Student: The target is a DUF2116 family Zn-ribbon domain-containing protein from Bacteroidota: MEPKTCLHCSKELVGRADKKFCDNQCRNEYNNTQNGTSNNYIRKVNRIIKMNRNILAELTPKDKSIKVTQKELTKLGFSFEYFTNTYTTKAEKTYFFCYEYGYLDLGSNYFALVYNKSYFEEK

The starting design is a 68-residue minibinder: QPYTMAELDALLLAAALEMNGYEAERTGEAEVTVRPRRLTEAVIREVRRLNRHYVKREMRLIFRQQPQ

Predicted starting complex, target first:
């Protein structure tokens, strides 16, 4: 019979076969740690994507596209690691979007910045 | 190979046209080919308006109706 240990503190457990924690304190602390860590990471990623969106919005007028360099984007704090979605055309050009603002790699370290007019519409 | 500024402007215009619902592609240094489902004067005027709106450079615009 293999001894069971508390998921939070690793002490040997005594009692029912399905027991997972020493007491309510250990269970609460375990749940709080797990939820807190996941929530912090989710908030961090959301903040980065929102910052990306704000950078694109500052540079992109709603009725036109502009051209920027990769250095201009990274100088402002833009992160290419995170985005909300992509759109790939029939010509296999892939636009990356941070919410309603997007970018397309043009080559030579240039990007076209675009705005999706339909983002807030049902379609 | 680095693109010239004229080529980058053509790529930008093609991207802007796609976001406005027009199939378009750079086909030369300062040249964009547009392929509407139906080629009309209204389409030509709108694409020329979009060129002036989004790109400072005047582009050579080639219009070719999409095949059936």
């Amino acid at each position: 019979m293999e001894p069971k240990t508390c998921l939070h503190c690793s002490k040997e457990l005594v009692g029912r076969a399905d027991k997972k924690f020493c007491d309510n304190q250990c269970r609460n602390e375990y749940n709080n740690t797990q939820n807190g860590t996941s929530n912090n990471y989710i908030r961090k990623v959301n903040r980065i994507i929102k910052m990306n969106r704000n950078i694109l919005a500052e540079l992109t007028p709603k009725d036109k596209s502009i051209k920027v360099t990769q250095k201009e984007l990274t100088k402002l704090g833009f992160s290419f690691e995170y985005f909300t979605n992509t759109y790939t055309t029939k010509a296999e050009k892939t636009y990356f979007f941070c919410y309603e603002y997007g970018y397309l790699d043009l080559g030579s370290n240039y990007f076209a910045l675009v705005y999706n007019k339909s983002y807030f519409e049902e379609k | 190979q680095p693109y010239t500024m004229a080529e980058l402007d053509a790529l930008l215009l093609a991207a802007a046209l796609e976001m406005n619902g027009y199939e378009a592609e750079r086909t030369g240094e300062a040249e964009v080919t547009v392929r509407p489902r139906r080629l009309t004067e209204a389409v030509i005027r709108e694409v020329r308006r979009l060129n002036r709106h989004y790109v400072k450079r005047e582009m050579r615009l080639i219009f070719r109706q999409q095949p059936q």

How does it sit on the target?

Tutor: All structures and binding outcomes here are computed from models of the pair, not measured. The binder's first helix lies across the target's strands. Its Leu8 and Leu11 touch target Leu106, its Leu12 meets target Ile66 and Ala112, and its Ala15 and Met19 rest on target Tyr95. From the binder's second helix, His53 and Tyr54 reach the target loop spanning Asp63 to Ser65. This design is our initial parent sequence, and a mutant replaces it only if predicted to bind better.

Student: What does p.Glu18Gln do in the binder's first helix?

Tutor: Predicted affinity falls. Glu18 touches target Thr89 and hydrogen-bonds to target Tyr95. Glutamine has a similar shape, so the lost charge may matter, but the mutant cannot be placed reliably enough to tell.

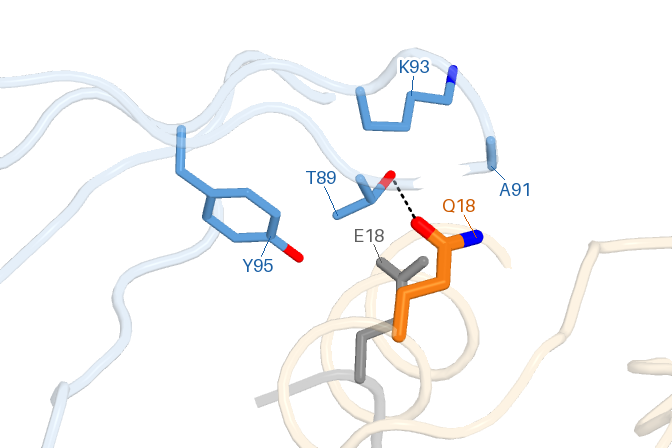
Binder edit p.Glu18Gln, with the old side chain in gray, the new in orange, and target Thr89, Lys93 and Tyr95 in blue. Here and below, any dashes link polar atoms that lie close in one sampled model; the text goes by what most predictions agree on, which may be fewer bonds.

Student: What about p.Pro2Ala with p.Leu11Val?

Tutor: The pair gives a predicted loss. Binder Pro2, in a loop, only grazes target Ser108, while Leu11 leans on target Leu106. Valine is shorter and less suited to a helix, but the mutant's position is uncertain and neither edit can be singled out.

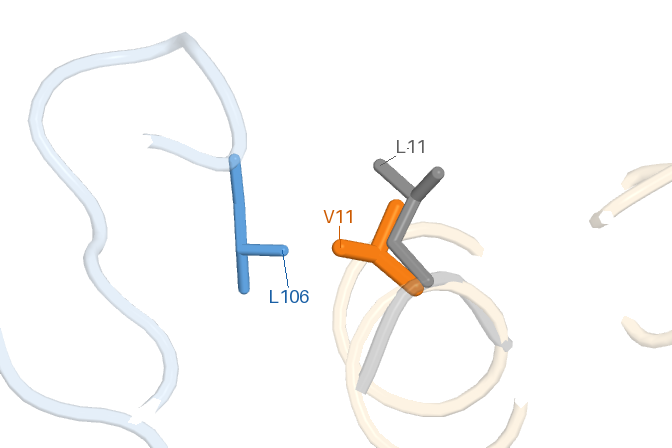
Binder p.Leu11Val beside target Leu106, with the mutant laid onto the parent's pose.

Student: And p.Ala15Glu with p.Glu18Gln?

Tutor: They are predicted to diminish binding. Both original helix residues contact target Tyr95, and the mutant has no dependable pose. Glutamate might crowd the space alanine occupies, but p.Glu18Gln is already unfavorable alone.

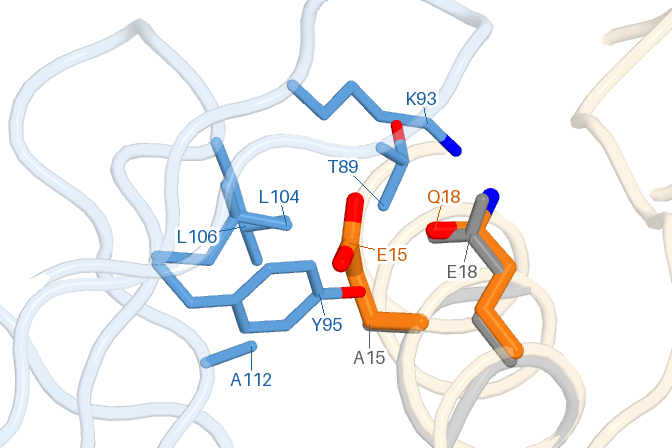
Binder p.Ala15Glu and p.Glu18Gln, overlaid on the parent's pose near target Thr89, Tyr95 and Leu104.

Student: How do p.Met5Gln and p.Leu8Asn fare together?

Tutor: Predicted affinity falls. In the first helix, Met5 only brushes the target, whereas Leu8 nestles against target Lys67, Leu106 and Tyr110. Polar asparagine probably suits that greasy patch poorly, though the edits are not separated and the new contacts are unresolved.

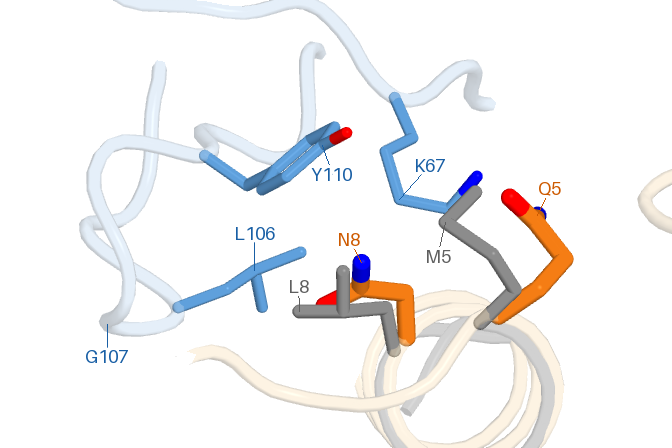
Binder p.Met5Gln and p.Leu8Asn, superimposed on the parent's pose by target Lys67, Leu106 and Tyr110.

Student: What happens with p.Tyr3Arg, in the binder's opening loop?

Tutor: Predicted affinity rises sharply. Tyrosine lies against target Leu106 and Gly107 and makes a backbone hydrogen bond to target Ser108. Arginine keeps that bond and trades the packing for a hydrogen bond to the Leu106 backbone, which may anchor the loop more precisely. This mutant becomes the parent sequence.

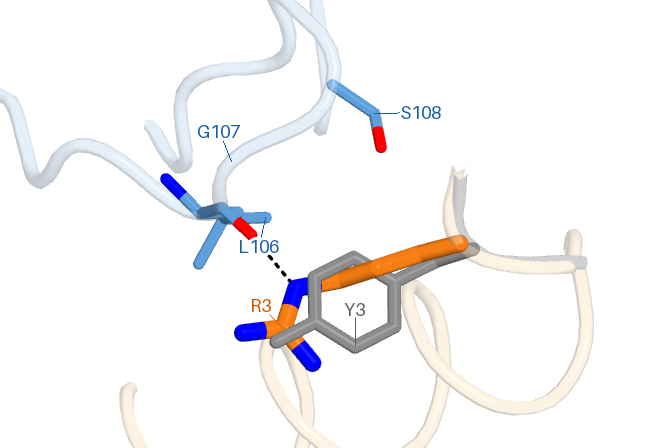
Binder p.Tyr3Arg beside target Leu106, Gly107 and Ser108.

Student: With Arg3 in place, what does p.Leu8Ala do?

Tutor: It brings a large predicted loss, and the binder's placement becomes unclear. Alanine favors helices, so the likelier problem is that its methyl group cannot fill leucine's space among target Lys67, Leu106 and Tyr110.

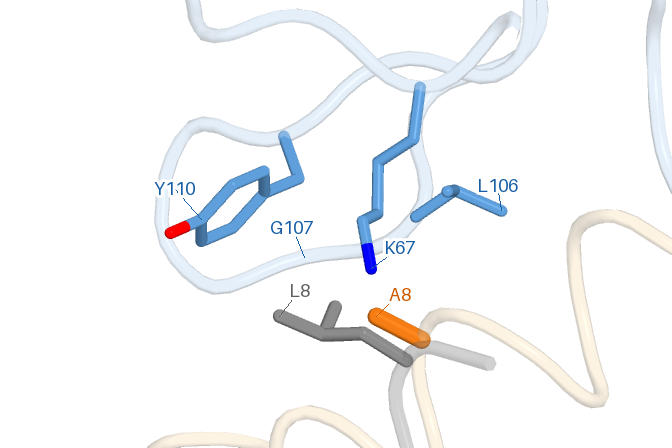
Binder p.Leu8Ala with target Lys67, Leu106 and Tyr110.

Student: And next door, p.Asp9Ser?

Tutor: Predicted affinity falls steeply. Asp9 forms a salt bridge with target Lys67, while neutral serine finds no lasting partner. Binder Leu12 and Tyr54 also lose their packing against target Ser65, suggesting that the charge pair helps seat the wider interface.

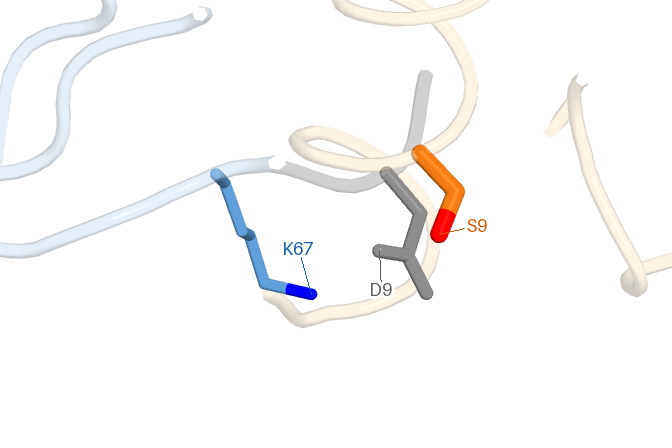
Binder p.Asp9Ser near target Lys67.

Student: What about p.Ala24Glu, in the binder's first strand?

Tutor: It is predicted to diminish binding greatly. A backbone hydrogen bond to target Lys93 gives way to a salt bridge with that lysine. Elsewhere, binder Met5 leaves target Tyr110, and target Asp63 loses its hydrogen bond with binder His53 and its packing with binder Tyr54. The new charge pair may come at the cost of the overall fit.

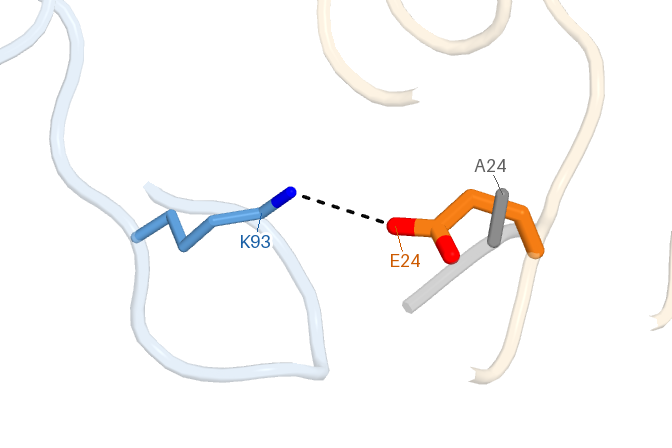
Binder p.Ala24Glu next to target Lys93.

Student: How does p.Glu18Val with p.His53Glu turn out?

Tutor: It gives a predicted loss. In this parent sequence, Glu18 forms a salt bridge with target Lys93 and a hydrogen bond with target Tyr95; valine offers only packing, against target Thr89 and Tyr95. Binder Glu53 merely skims target Lys64, giving up histidine's contacts with target Asp63, perhaps through charge repulsion. Binder Glu23 gains a salt bridge to target Lys90, apparently without compensating. Either edit could be responsible.

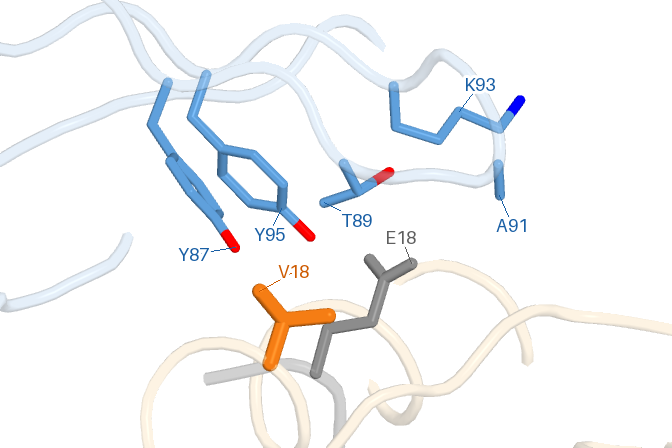
Binder p.Glu18Val among target Thr89, Lys93 and Tyr95.

Student: What does p.Leu12His do in the first helix?

Tutor: Predicted affinity falls. Histidine keeps leucine's contacts with target Ser65, Ile66 and Lys67 and adds hydrogen bonds to Ser65, but no longer touches target Ala112. Binder Met5 and Tyr54 lose some packing too. A nonpolar fit seems worth more here than extra hydrogen bonds.

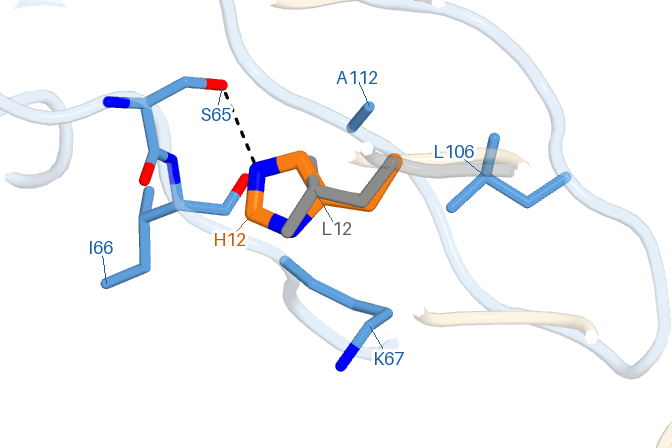
Binder p.Leu12His with target Ser65, Ile66, Lys67 and Ala112.

Student: And p.Met19Ile, farther along that helix?

Tutor: The predicted loss is large. Met19 lies against target Tyr95 and Val114, while the mutant yields no trustworthy arrangement. Isoleucine is also hydrophobic, so methionine's slender, flexible shape may be what counts.

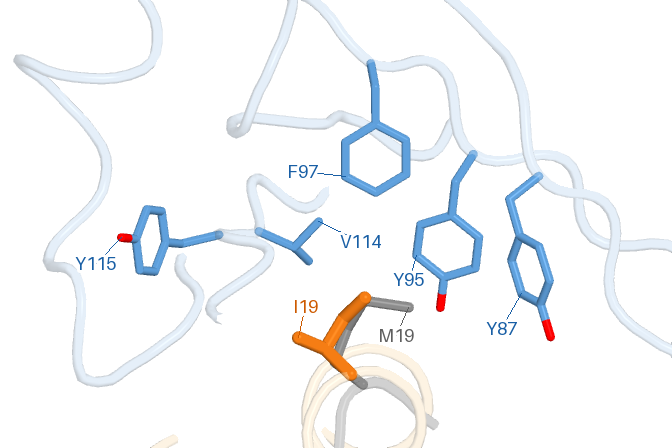
Binder p.Met19Ile near target Tyr95, Phe97 and Val114.

Student: What if p.Leu8Tyr accompanies p.Met19Ile?

Tutor: Predicted affinity again falls far below that of the parent sequence, with no clear binding geometry. Tyrosine might be too bulky for leucine's place by target Leu106 and Tyr110, but p.Met19Ile alone gives a large predicted loss, so tyrosine's effect is unknown.

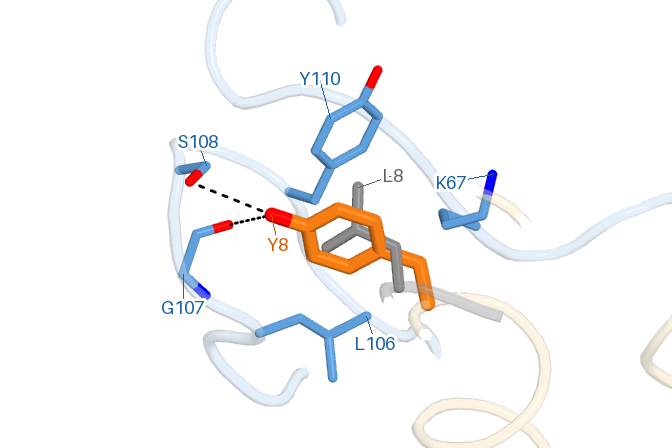
Binder p.Leu8Tyr beside target Lys67, Leu106 and Tyr110.

Student: How about p.Met19Tyr?

Tutor: It is predicted to diminish binding severely. The model cannot say what replaces methionine's contacts with target Tyr95 and Val114. Since a rigid ring and a branched chain both fare badly, the site plausibly needs a side chain that bends to fit.

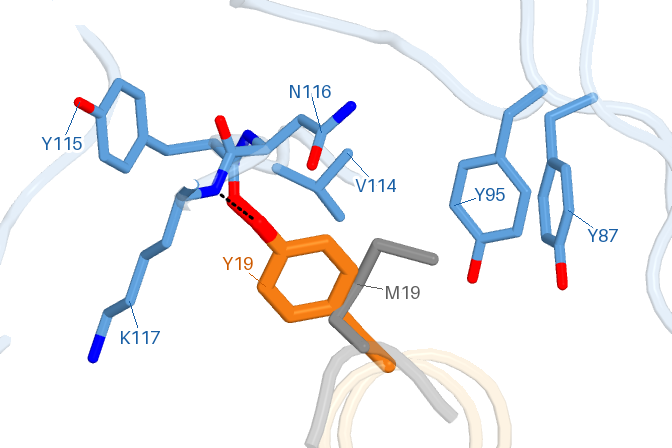
Binder p.Met19Tyr with target Tyr87, Tyr95 and Val114.

Student: What comes of p.Glu25Lys with p.Tyr54Phe?

Tutor: Predicted affinity falls. Binder Glu25, in the first strand, has a glancing contact with target Lys93; lysine makes no stable contact and may be repelled. Binder Phe54 lacks tyrosine's hydroxyl and loses the hydrogen bond to the target's Asp63 backbone, though it still touches target Lys64 and bonds through its own backbone to target Ser65. The two effects cannot be separated.

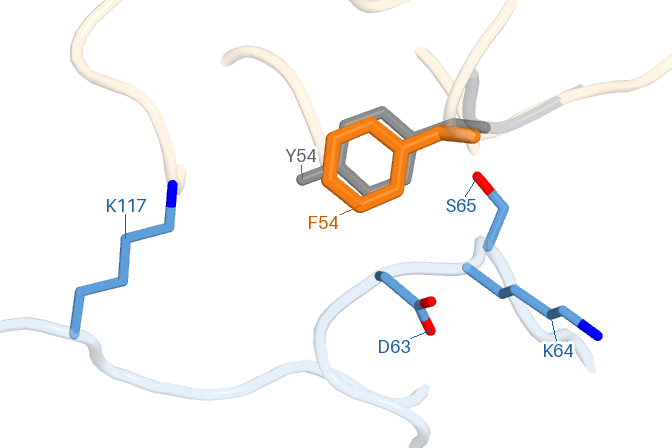
Binder p.Tyr54Phe by target Asp63, Lys64 and Ser65.

Student: And p.Arg3Val?

Tutor: That is a large predicted loss. Arginine's hydrogen bonds with target Leu106 and Ser108 vanish, and valine hardly reaches Ser108. This supports the idea that those bonds secure the binder's loop.

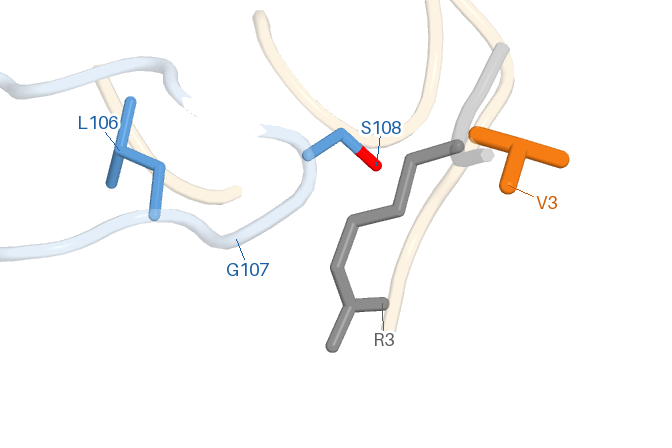
Binder p.Arg3Val near target Leu106, Gly107 and Ser108.

Student: What about p.Arg52Ala with p.Tyr54Asn, in the second helix?

Tutor: Together they are predicted to boost binding strongly, and both enter the parent sequence. Binder position 52 has no persistent target contact before or after. Asn54 still touches target Lys64 and hydrogen-bonds to the backbone of target Ser65 instead of Asp63. Binder His53 gains hydrogen bonds to target Asp63 and Lys64, and binder Glu23 gains a salt bridge to target Lys90, while binder Met5 leaves target Tyr110. The smaller asparagine may let the helix settle against the target loop, but neither edit can take the credit alone.

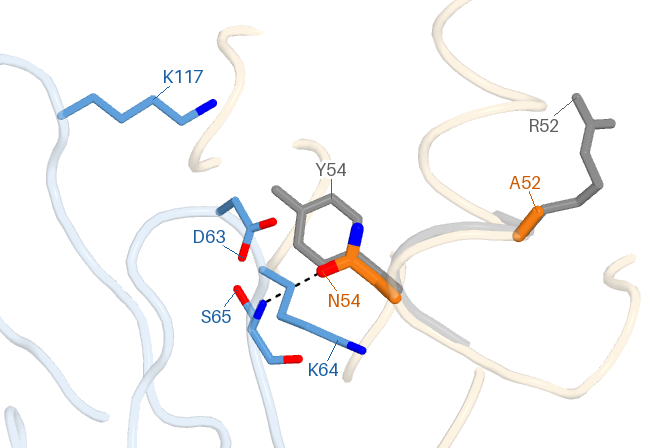
Binder p.Arg52Ala and p.Tyr54Asn with target Asp63, Lys64 and Ser65.

Student: Which design is best overall?

Tutor: The one carrying p.Tyr3Arg, p.Arg52Ala and p.Tyr54Asn, which has a confidently modelled interface and a large predicted gain over the start: QPRTMAELDALLLAAALEMNGYEAERTGEAEVTVRPRRLTEAVIREVRRLNAHNVKREMRLIFRQQPQ

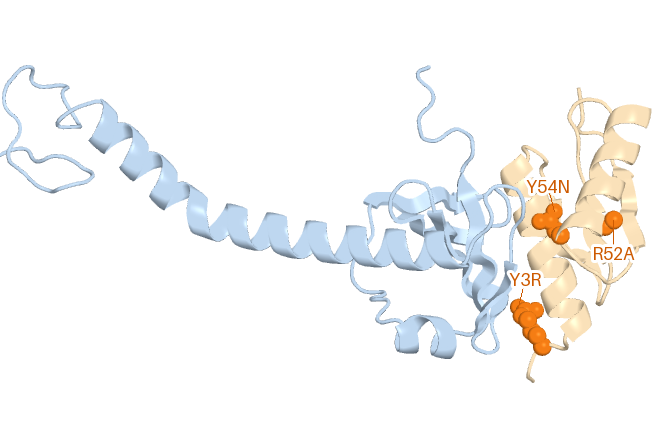
The whole final complex, with the target in pale blue, the binder in pale orange and side chains that differ from the start as orange spheres.

Student: So what does this target want from a binder?

Tutor: The predictions favor a helix with a closely fitting nonpolar face: Leu8 and probably Leu11 against target Leu106, Leu12 against target Ile66 and Ala112, and flexible Met19 against target Tyr95, Phe97 and Val114. Alongside, they favor acidic binder residues, Asp9 and Glu18, paired with target Lys67 and Lys93.

At the edges, they favor hydrogen bonds to the target's backbone: from binder Arg3 to target Leu106, and from binder His53 and Asn54, in the company of Ala52, to the target's Asp63 to Ser65 loop.

They argue against shrinking binder Leu8, putting histidine at 12, neutralizing 9 or 18, placing branched or aromatic side chains at 19, or shortening Arg3 to valine. They also disfavor glutamate at binder position 24, a reminder to judge any new salt bridge by what happens across the whole interface.